# Nanobody mutations at a modelled interface with ribosomal protein bS20

The target was small ribosomal subunit protein bS20 from *Lysinibacillus sphaericus*.

Target sequence: MPNIKSAIKRVKVNEKANIANSQAKSAMRTTVKKAENAVAENAENKQELLQAAFKSLDKAASKGLIHKNAAARKKSRLAKKA

Starting nanobody, numbered sequentially along the chain: EVQLVESGGGVVQPGRSLRLSCAASGFTSKYYSDHWVRQAPGKGLEWIGNIDDSGDAEYNPSLKSLVTISRDDSTNTLYLQMNSLRAEDTAIYYCARFDIILESGNVEYKNYWGKGTLVTVSS

The predicted pose of the binder on its target:
Amino acid sequence: MPNIKSAIKRVKVNEKANIANSQAKSAMRTTVKKAENAVAENAENKQELLQAAFKSLDKAASKGLIHKNAAARKKSRLAKKA
Amino acid sequence: EVQLVESGGGVVQPGRSLRLSCAASGFTSKYYSDHWVRQAPGKGLEWIGNIDDSGDAEYNPSLKSLVTISRDDSTNTLYLQMNSLRAEDTAIYYCARFDIILESGNVEYKNYWGKGTLVTVSS
Repeated sequence: MPNIKSAIKRVKVNEKANIANSQAKSAMRTTVKKAENAVAENAENKQELLQAAFKSLDKAASKGLIHKNAAARKKSRLAKKA
Repeated sequence: EVQLVESGGGVVQPGRSLRLSCAASGFTSKYYSDHWVRQAPGKGLEWIGNIDDSGDAEYNPSLKSLVTISRDDSTNTLYLQMNSLRAEDTAIYYCARFDIILESGNVEYKNYWGKGTLVTVSS
């Protein structure tokens, strides 16, 4: 039990980090899409969603999932549309 | 308590199709994505894809032609449809929910995993 479960746990921890990066990148795309839609629809929660998109772009850049310049350009485009 | 429960695994013949389910309960998620991940024997975790709270799906390009992810919001149930199964599709299949949580001035992520369901593709 400890031998097999320990080996599986170590593998899962390493691969969970890779999965977590994929999930984080997807979450960044989701929050940007929601902010874009909220601005286009003039939704009541657009400022909340814009704030979430800005934070998620910054988090993704800090983790190296996207370049910081790409994050800055996307934030600028979102801010102009708001 | 929050819970994700996979079901639909079992032994299936090569070439057949199989639909896996993941029942989500206890969540108050507002913004999130639901993910399918698999682990073949002796291999690492492989991301299959996700569907977000708006119903938009993304897929691992290497699996895109073989799988479809959907969700029934009325039952809070996530699905993975797999077609033309082969022996290499034998794996434990996990669902996971990745919550996006807004707190004053911050964005937080929480990752919840199911216990998995075994799919064996064999004669």

Every structure here was computed, and every binding outcome was predicted from those structures rather than measured.

## 1. p.Leu102His and p.Asn111Gln

As a variant of the starting parent, the p.Leu102His and p.Asn111Gln mutant was predicted to be a far weaker binder. Both positions lay in CDR3, the nanobody's third binding loop. Leu102 had packed against target Glu48 and Ala52, while Asn111 had hydrogen-bonded to target Gln23.

The mutant could not be placed reliably on the target, so its contacts were unknown. A polar ring may have suited the leucine site poorly, or the longer glutamine may have misplaced its amide. The parent was kept.

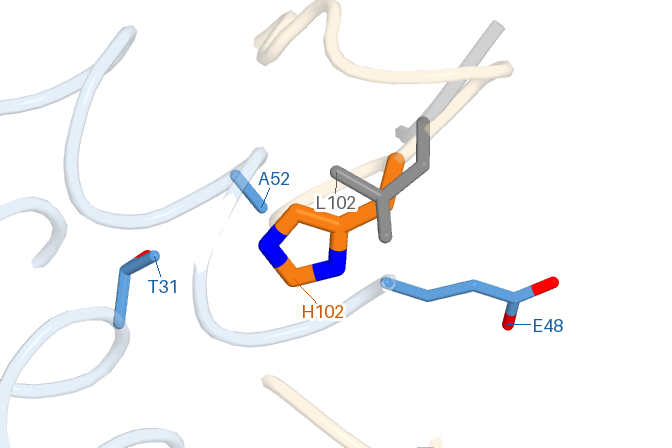
The p.Leu102His site with target Thr31, Glu48 and Ala52, showing the old side chain in gray, the new one in orange and target residues in blue. These views use one predicted model apiece and draw its polar contacts as dashes; the text counts only contacts that most of the models share.

## 2. p.Gly105Asp and p.Tyr109Phe

For the p.Gly105Asp and p.Tyr109Phe mutant, the predicted strength of binding shrank sharply. In the parent's CDR3, the Gly105 backbone had hydrogen-bonded to target Lys55, and Tyr109 had rested on target Ala27.

No trustworthy arrangement emerged for the mutant, which was dropped. Aspartate might seem a natural partner for lysine, but replacing glycine also restricts the backbone. That restriction, the loss of the tyrosine hydroxyl, or both could have been responsible.

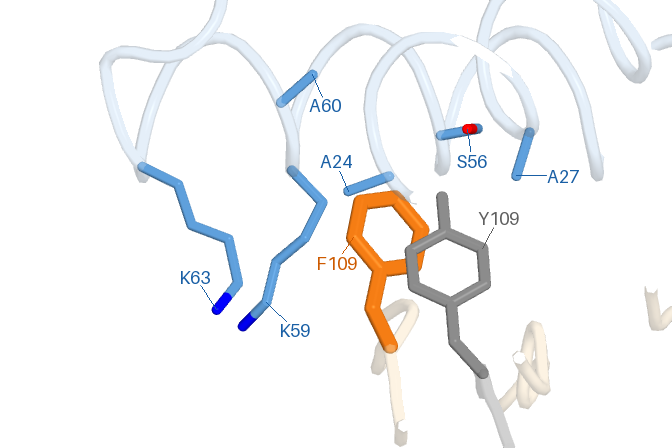
The p.Tyr109Phe site with target Ala24, Ala27, Ser56, Lys59, Ala60 and Lys63.

## 3. p.Ala96Asn and p.Phe98Ser

Carrying p.Ala96Asn and p.Phe98Ser, the nanobody was expected to bind far more weakly than the parent. At the base of CDR3, Ala96 had only grazed target Gln23, whereas Phe98 had packed against target Gln23 and Ala27.

The mutations enlarged one side chain, shrank the other and made both polar. The resulting complex was too uncertain to show which change mattered, and neither was retained.

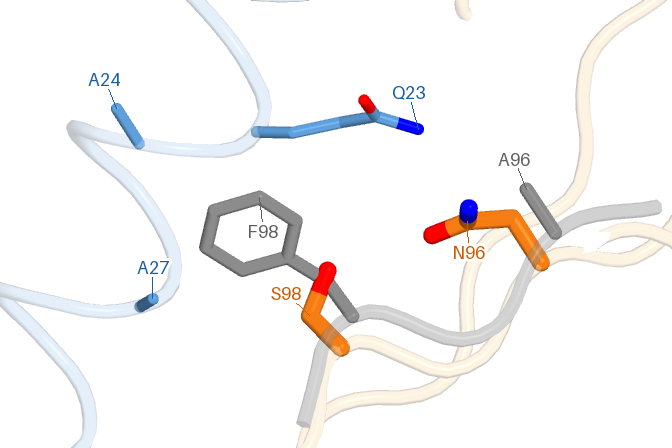
The p.Phe98Ser and p.Ala96Asn sites with target Gln23, Ala24 and Ala27.

## 4. p.His35Gln and p.Val107Glu

Relative to the parent, the p.His35Gln and p.Val107Glu mutant was a much weaker binder in the prediction. His35 in CDR1 had lain against target Gln23. Val107 in CDR3 had packed against target Ala52 and Lys55, with its backbone hydrogen-bonded to target Lys59.

Burying a charge where valine had packed could be costly even near lysines. However, the mutant had no dependable binding position, and the histidine change was an equally open explanation. The parent stayed.

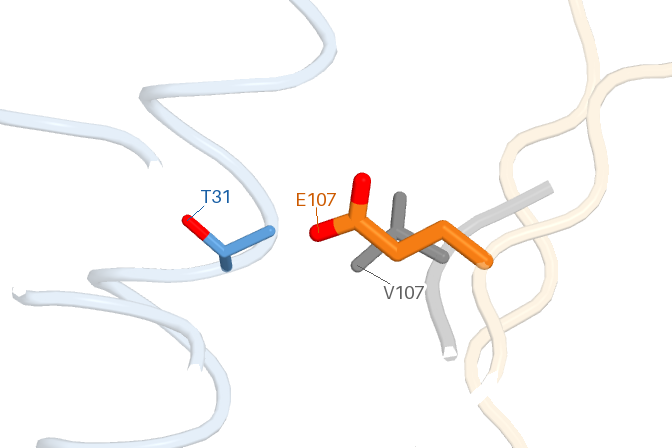
The p.Val107Glu site with target Thr31, with the old binder laid onto the new pose.

## 5. p.Phe98Thr

For the p.Phe98Thr mutant, the computed strength of binding grew greatly. The phenylalanine ring had packed against target Gln23 and Ala27, which threonine merely brushed. Farther along CDR3, Val107 gained packing against target Ser56.

Less contact at the mutated site thus accompanied a better interface. One inference was that the bulky ring had kept the loop from settling against the target helices. The still smaller serine had fared badly, but only alongside p.Ala96Asn, so smallness could not be assumed sufficient. This mutant became the parent.

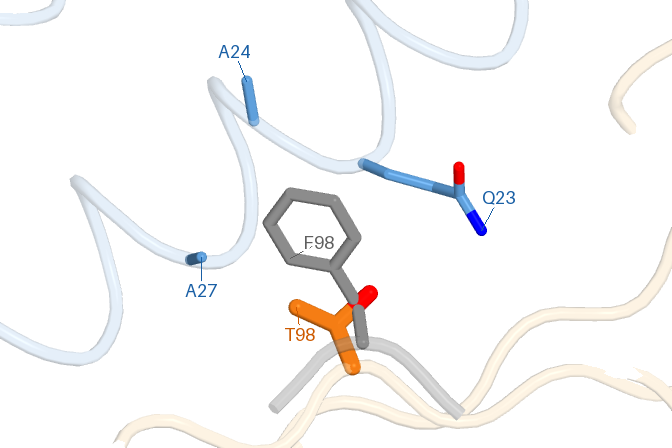
The p.Phe98Thr site with target Gln23, Ala24 and Ala27.

## 6. p.Ile100Val

Carrying p.Ile100Val, the nanobody was probably a weaker binder than the parent, according to the model. Both side chains at this CDR3 position packed against target Ala27 and Thr30. However, binder Asp52 lost its hydrogen bond and packing with target Thr30, and binder Tyr31 left target Leu49.

New contacts, including a hydrogen bond from binder Asn106 to target Lys55, apparently did not compensate. Isoleucine's extra carbon may have helped seat the neighbouring loops, and Ile100 was kept.

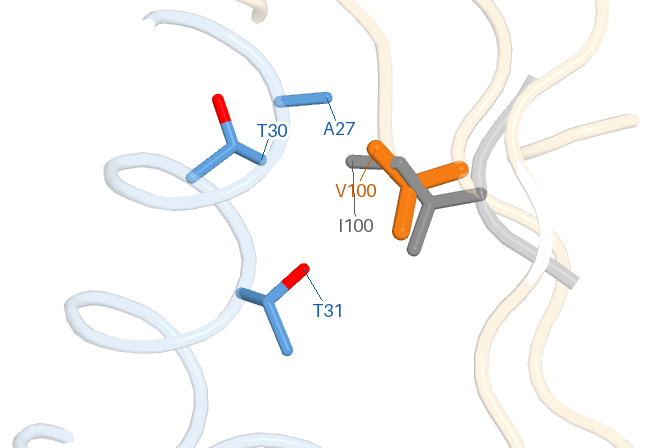
The p.Ile100Val site with target Ala27, Thr30 and Thr31.

## 7. p.Asn111Thr

As a variant of the parent, p.Asn111Thr was predicted to be a weaker binder. In this parent, Asn111 made only glancing contact with target Gln23, as did its replacement. Elsewhere, binder Leu102 lost its packing against target Glu48, while framework Leu45 gained contact with target Ile8 and Val11, and binder Glu58 with target Arg29.

The local contacts did not explain the decline. Asn111 was retained.

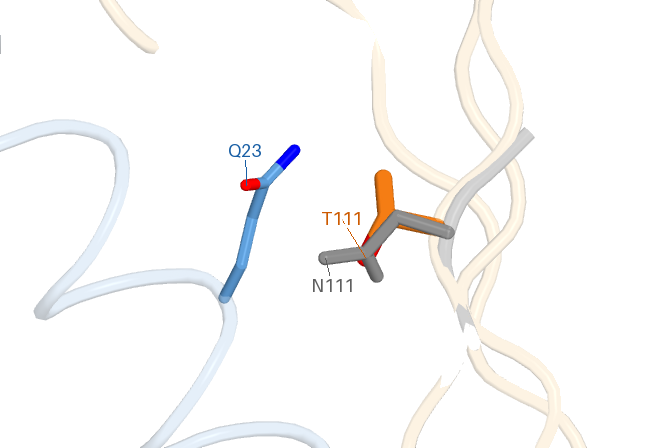
The p.Asn111Thr site with target Gln23.

## 8. p.Glu58Asp and p.Leu102Met

For the p.Glu58Asp and p.Leu102Met mutant, modelled binding strength grew slightly. The shorter acid in CDR2 preserved the salt bridge to target Arg29. Where Leu102 had touched target Glu48 and Leu49, methionine reached target Thr31, Lys34, Leu49 and Ala52.

The backbones of binder Ser104 and Gly105 gained hydrogen bonds to target Glu48 and Ala52, respectively, and binder Asn106 bonded to target Lys55, although binder Tyr31 left target Leu49. A flexible hydrophobic chain spanning both helices plausibly helped, but its effect was not isolated. Both mutations were carried forward.

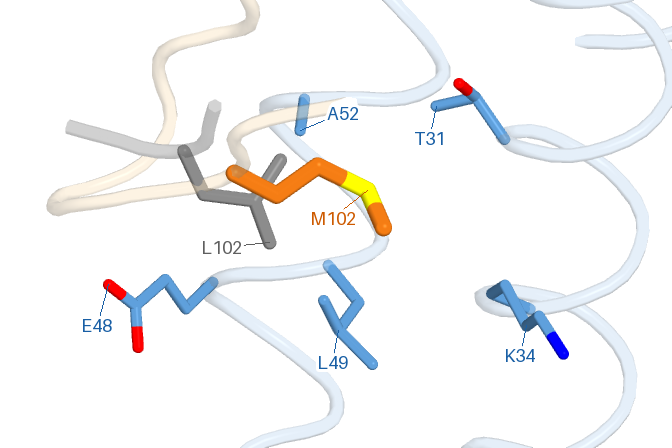
The p.Leu102Met site with target Thr31, Lys34, Glu48, Leu49 and Ala52.

## 9. p.Thr98Val and p.Asn106Asp

Carrying p.Thr98Val and p.Asn106Asp, the nanobody was expected to bind about as well as the parent. Valine, similar in shape to threonine, packed against target Gln23. In CDR3, Asp106 turned a hydrogen bond with target Lys55 into a salt bridge, while the Gly105 backbone lost its bond to that lysine.

Position 98 seemed to tolerate either small branched residue, although opposing effects of the two mutations could have cancelled. The parent was unchanged.

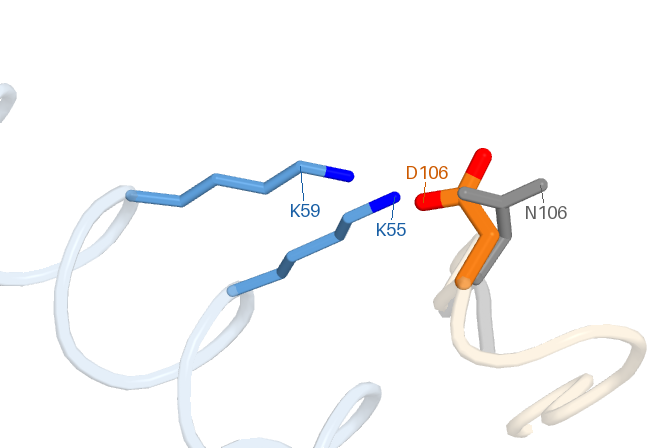
The p.Asn106Asp site with target Lys55 and Lys59.

## 10. p.Gly105Tyr and p.Val107Tyr

Compared with the parent, the p.Gly105Tyr and p.Val107Tyr mutant was computed to be a weaker binder. Tyr105 packed against target Gln47, Glu48 and Gln51, but lacked glycine's backbone hydrogen bonds to target Ala52 and Lys55. Tyr107 lay against target Thr31, Ala52, Ser56 and Lys59, without valine's backbone bond to that last residue.

The rings may have pushed CDR3 out of a close backbone fit that their packing could not replace. Neither was kept.

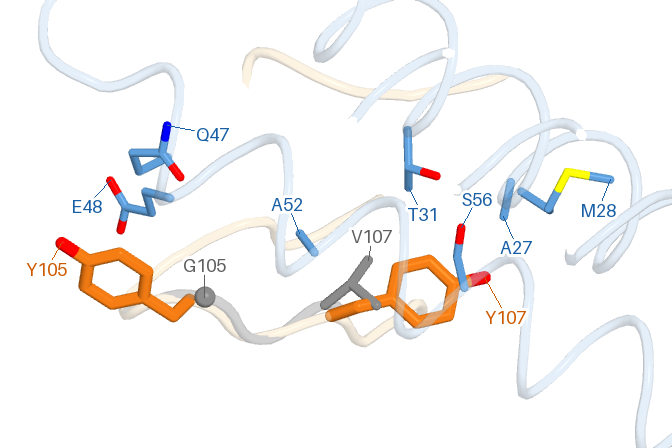
The p.Val107Tyr and p.Gly105Tyr sites with target Ala27, Met28, Thr31, Gln47, Glu48, Ala52 and Ser56.

## 11. p.Tyr31Asp and p.Val107Tyr

For the p.Tyr31Asp and p.Val107Tyr mutant, predicted binding persisted at about the parent's strength. Asp31 in CDR1 kept tyrosine's packing against target Lys34 and added a salt bridge. Tyr107 packed against target Thr31, Lys55 and Ser56, again without the backbone bond to target Lys59. Binder Asp52, Ser54 and Ser104 also lost hydrogen bonds.

Either Tyr107 was tolerable, implicating Tyr105 in the previous decline, or the new salt bridge offset its cost. The parent remained.

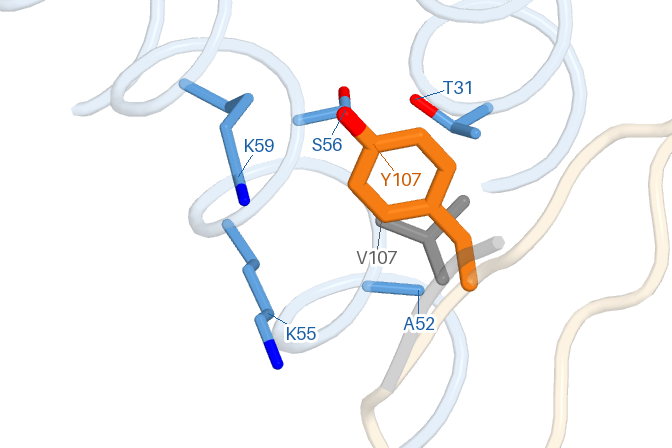
The p.Val107Tyr site with target Thr31, Ala52, Lys55, Ser56 and Lys59.

## 12. p.Asp58Glu and p.Met102Ile

Carrying p.Asp58Glu and p.Met102Ile, the nanobody was predicted to be a slightly stronger binder than the parent. The restored glutamate kept the salt bridge to target Arg29 and also packed against it. Ile102 gave up methionine's reach to target Thr31 and Lys34, settling on target Glu48, Leu49 and Ala52. Binder Tyr31 regained target Leu49, while binder Gly105 lost its bond to target Lys55.

This mutant became the parent. It differed from mutant 5 only by isoleucine in place of leucine at position 102, suggesting that branching nearer the backbone suited this patch.

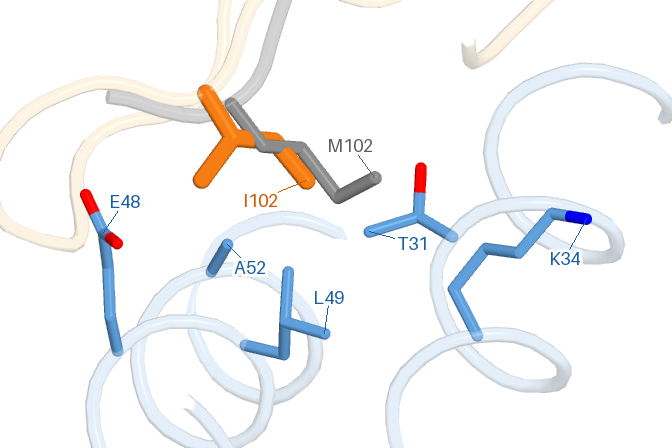
The p.Met102Ile site with target Thr31, Lys34, Glu48, Leu49 and Ala52.

## 13. p.Ile102Lys and p.Glu103His

As a variant of the parent, the p.Ile102Lys and p.Glu103His mutant was modelled as a far weaker binder. Lys102 still packed against target Leu49 and Ala52, but lost contact with target Glu48 instead of forming a salt bridge. Binder Glu103 had skimmed that glutamate, whereas histidine found no consistent partner. The binder's Ser104 backbone bond to it also disappeared.

An unpaired charge on a hydrophobic patch was a plausible cause, though the histidine may have contributed. Both mutations were discarded.

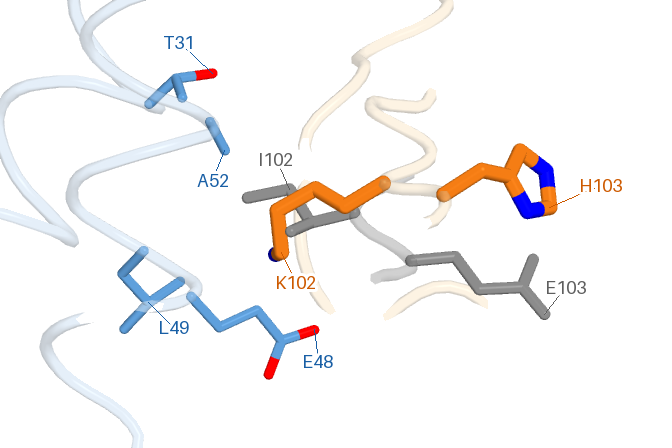
The p.Ile102Lys and p.Glu103His sites with target Thr31, Glu48, Leu49 and Ala52.

## 14. p.Ser54Asp and p.Ser104Gly

For the p.Ser54Asp and p.Ser104Gly mutant, computed binding strength held roughly steady. In CDR2, Asp54 replaced a hydrogen bond to target Lys34 with salt bridges to target Lys33 and Lys34, but binder Asp52 lost its hold on target Thr30. Gly104 preserved the backbone bond to target Glu48, which needed no side chain.

Binder Asp52, Asp53 and Asp56 already paired with those lysines, so another acid perhaps had little to add. The parent was retained.

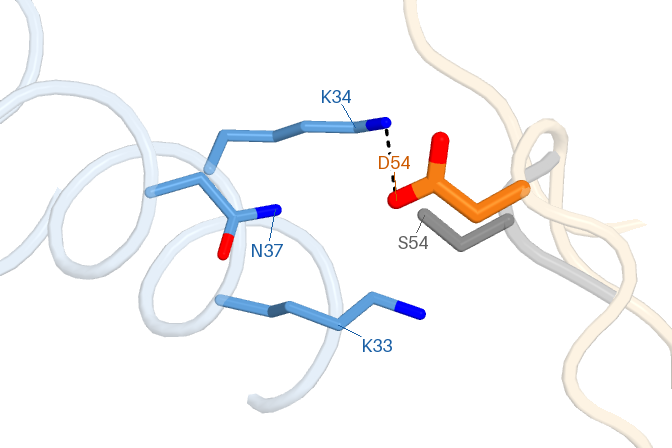
The p.Ser54Asp site with target Lys33, Lys34 and Asn37.

## 15. p.Ser54Gln

Carrying p.Ser54Gln, the nanobody was expected to bind much like the parent. The longer side chain packed against target Lys34 and moved its hydrogen bond from there to target Asn37. Meanwhile, binder Asp52 lost its hydrogen bond to target Thr30, and binder Glu58 its packing against target Arg29.

As with aspartate, this position appeared to trade polar contacts without net benefit. Ser54 stayed.

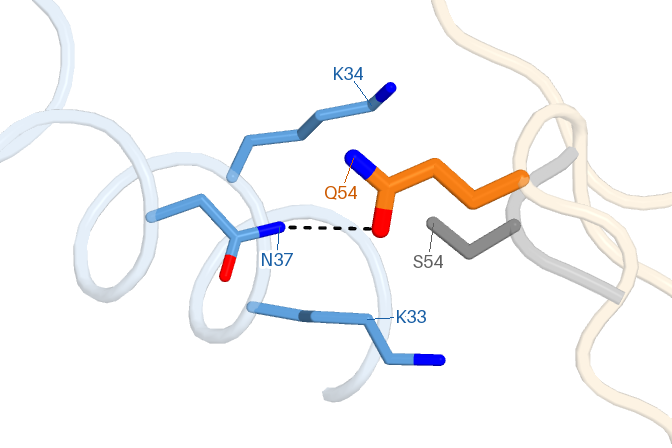
The p.Ser54Gln site with target Lys33, Lys34 and Asn37.

## 16. p.Ser33Ile and p.Asn106Asp

Beside the parent, the p.Ser33Ile and p.Asn106Asp mutant was predicted to be about equally effective. Ile33 in CDR1 exchanged serine's hydrogen bond to target Ser26 for packing against target Ser26, Ala27 and Thr30. Asp106 again formed a salt bridge with target Lys55.

Framework Val37 and Trp47 lost their packing against target Ile19, and Trp47 also left target Ser22. Gains in the loops may have been balanced by these losses, and neither mutation was adopted.

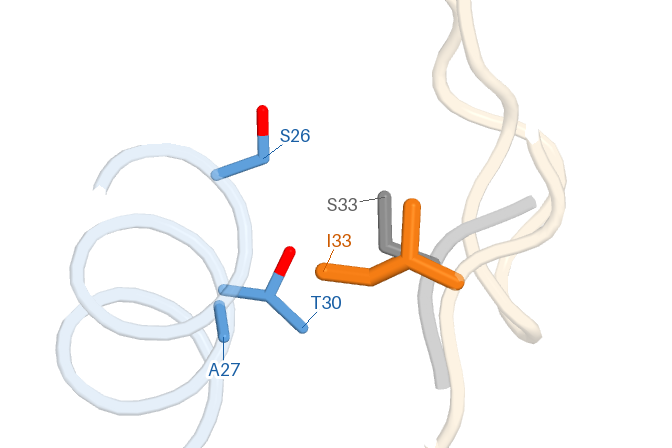
The p.Ser33Ile site with target Ser26, Ala27 and Thr30.

## The resulting design and the target's preferences

Mutant 12 was the best overall, with far stronger predicted binding than the start. Its net mutations were p.Phe98Thr and p.Leu102Ile.

Final sequence: EVQLVESGGGVVQPGRSLRLSCAASGFTSKYYSDHWVRQAPGKGLEWIGNIDDSGDAEYNPSLKSLVTISRDDSTNTLYLQMNSLRAEDTAIYYCARTDIIIESGNVEYKNYWGKGTLVTVSS

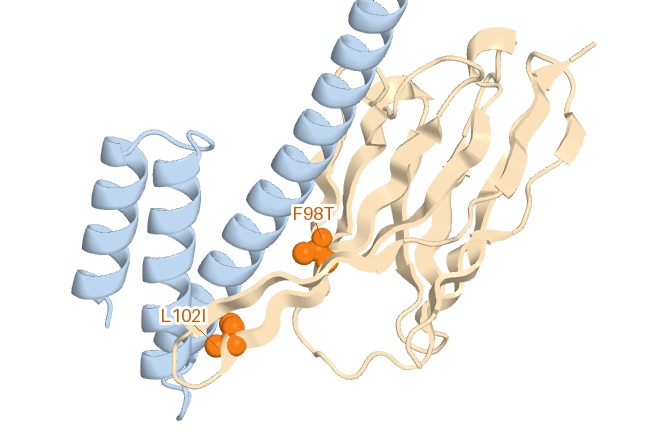
The whole final complex, with the target pale blue, the binder pale orange and the side chains changed by p.Phe98Thr and p.Leu102Ile as orange spheres.

The predictions favored a CDR3 lying close along the target helices. That meant a small branched residue at binder position 98, isoleucine at 100 against target Ala27 and Thr30, and a hydrophobic residue at 102, isoleucine by a slight margin, against target Leu49 and Ala52. Binder Ser104, Gly105 and Val107 supplied backbone hydrogen bonds, while Tyr109 engaged target Ala27 and Ser56.

Around that loop, the favored design paired binder acids at 52, 53, 56 and 58 with target Arg29, Lys33 and Lys34. Hydrophobic framework residues Val37, Leu45, Trp47 and Trp113 covered target Ile19. Mutants with additional salt bridges brought no clear predicted gain.

The predictions argued against phenylalanine at binder position 98, valine at 100 and threonine at 111. Less certainly, because they came in paired mutations, they also disfavored histidine or lysine at 102, glutamate at 107 and the replacement of Gly105.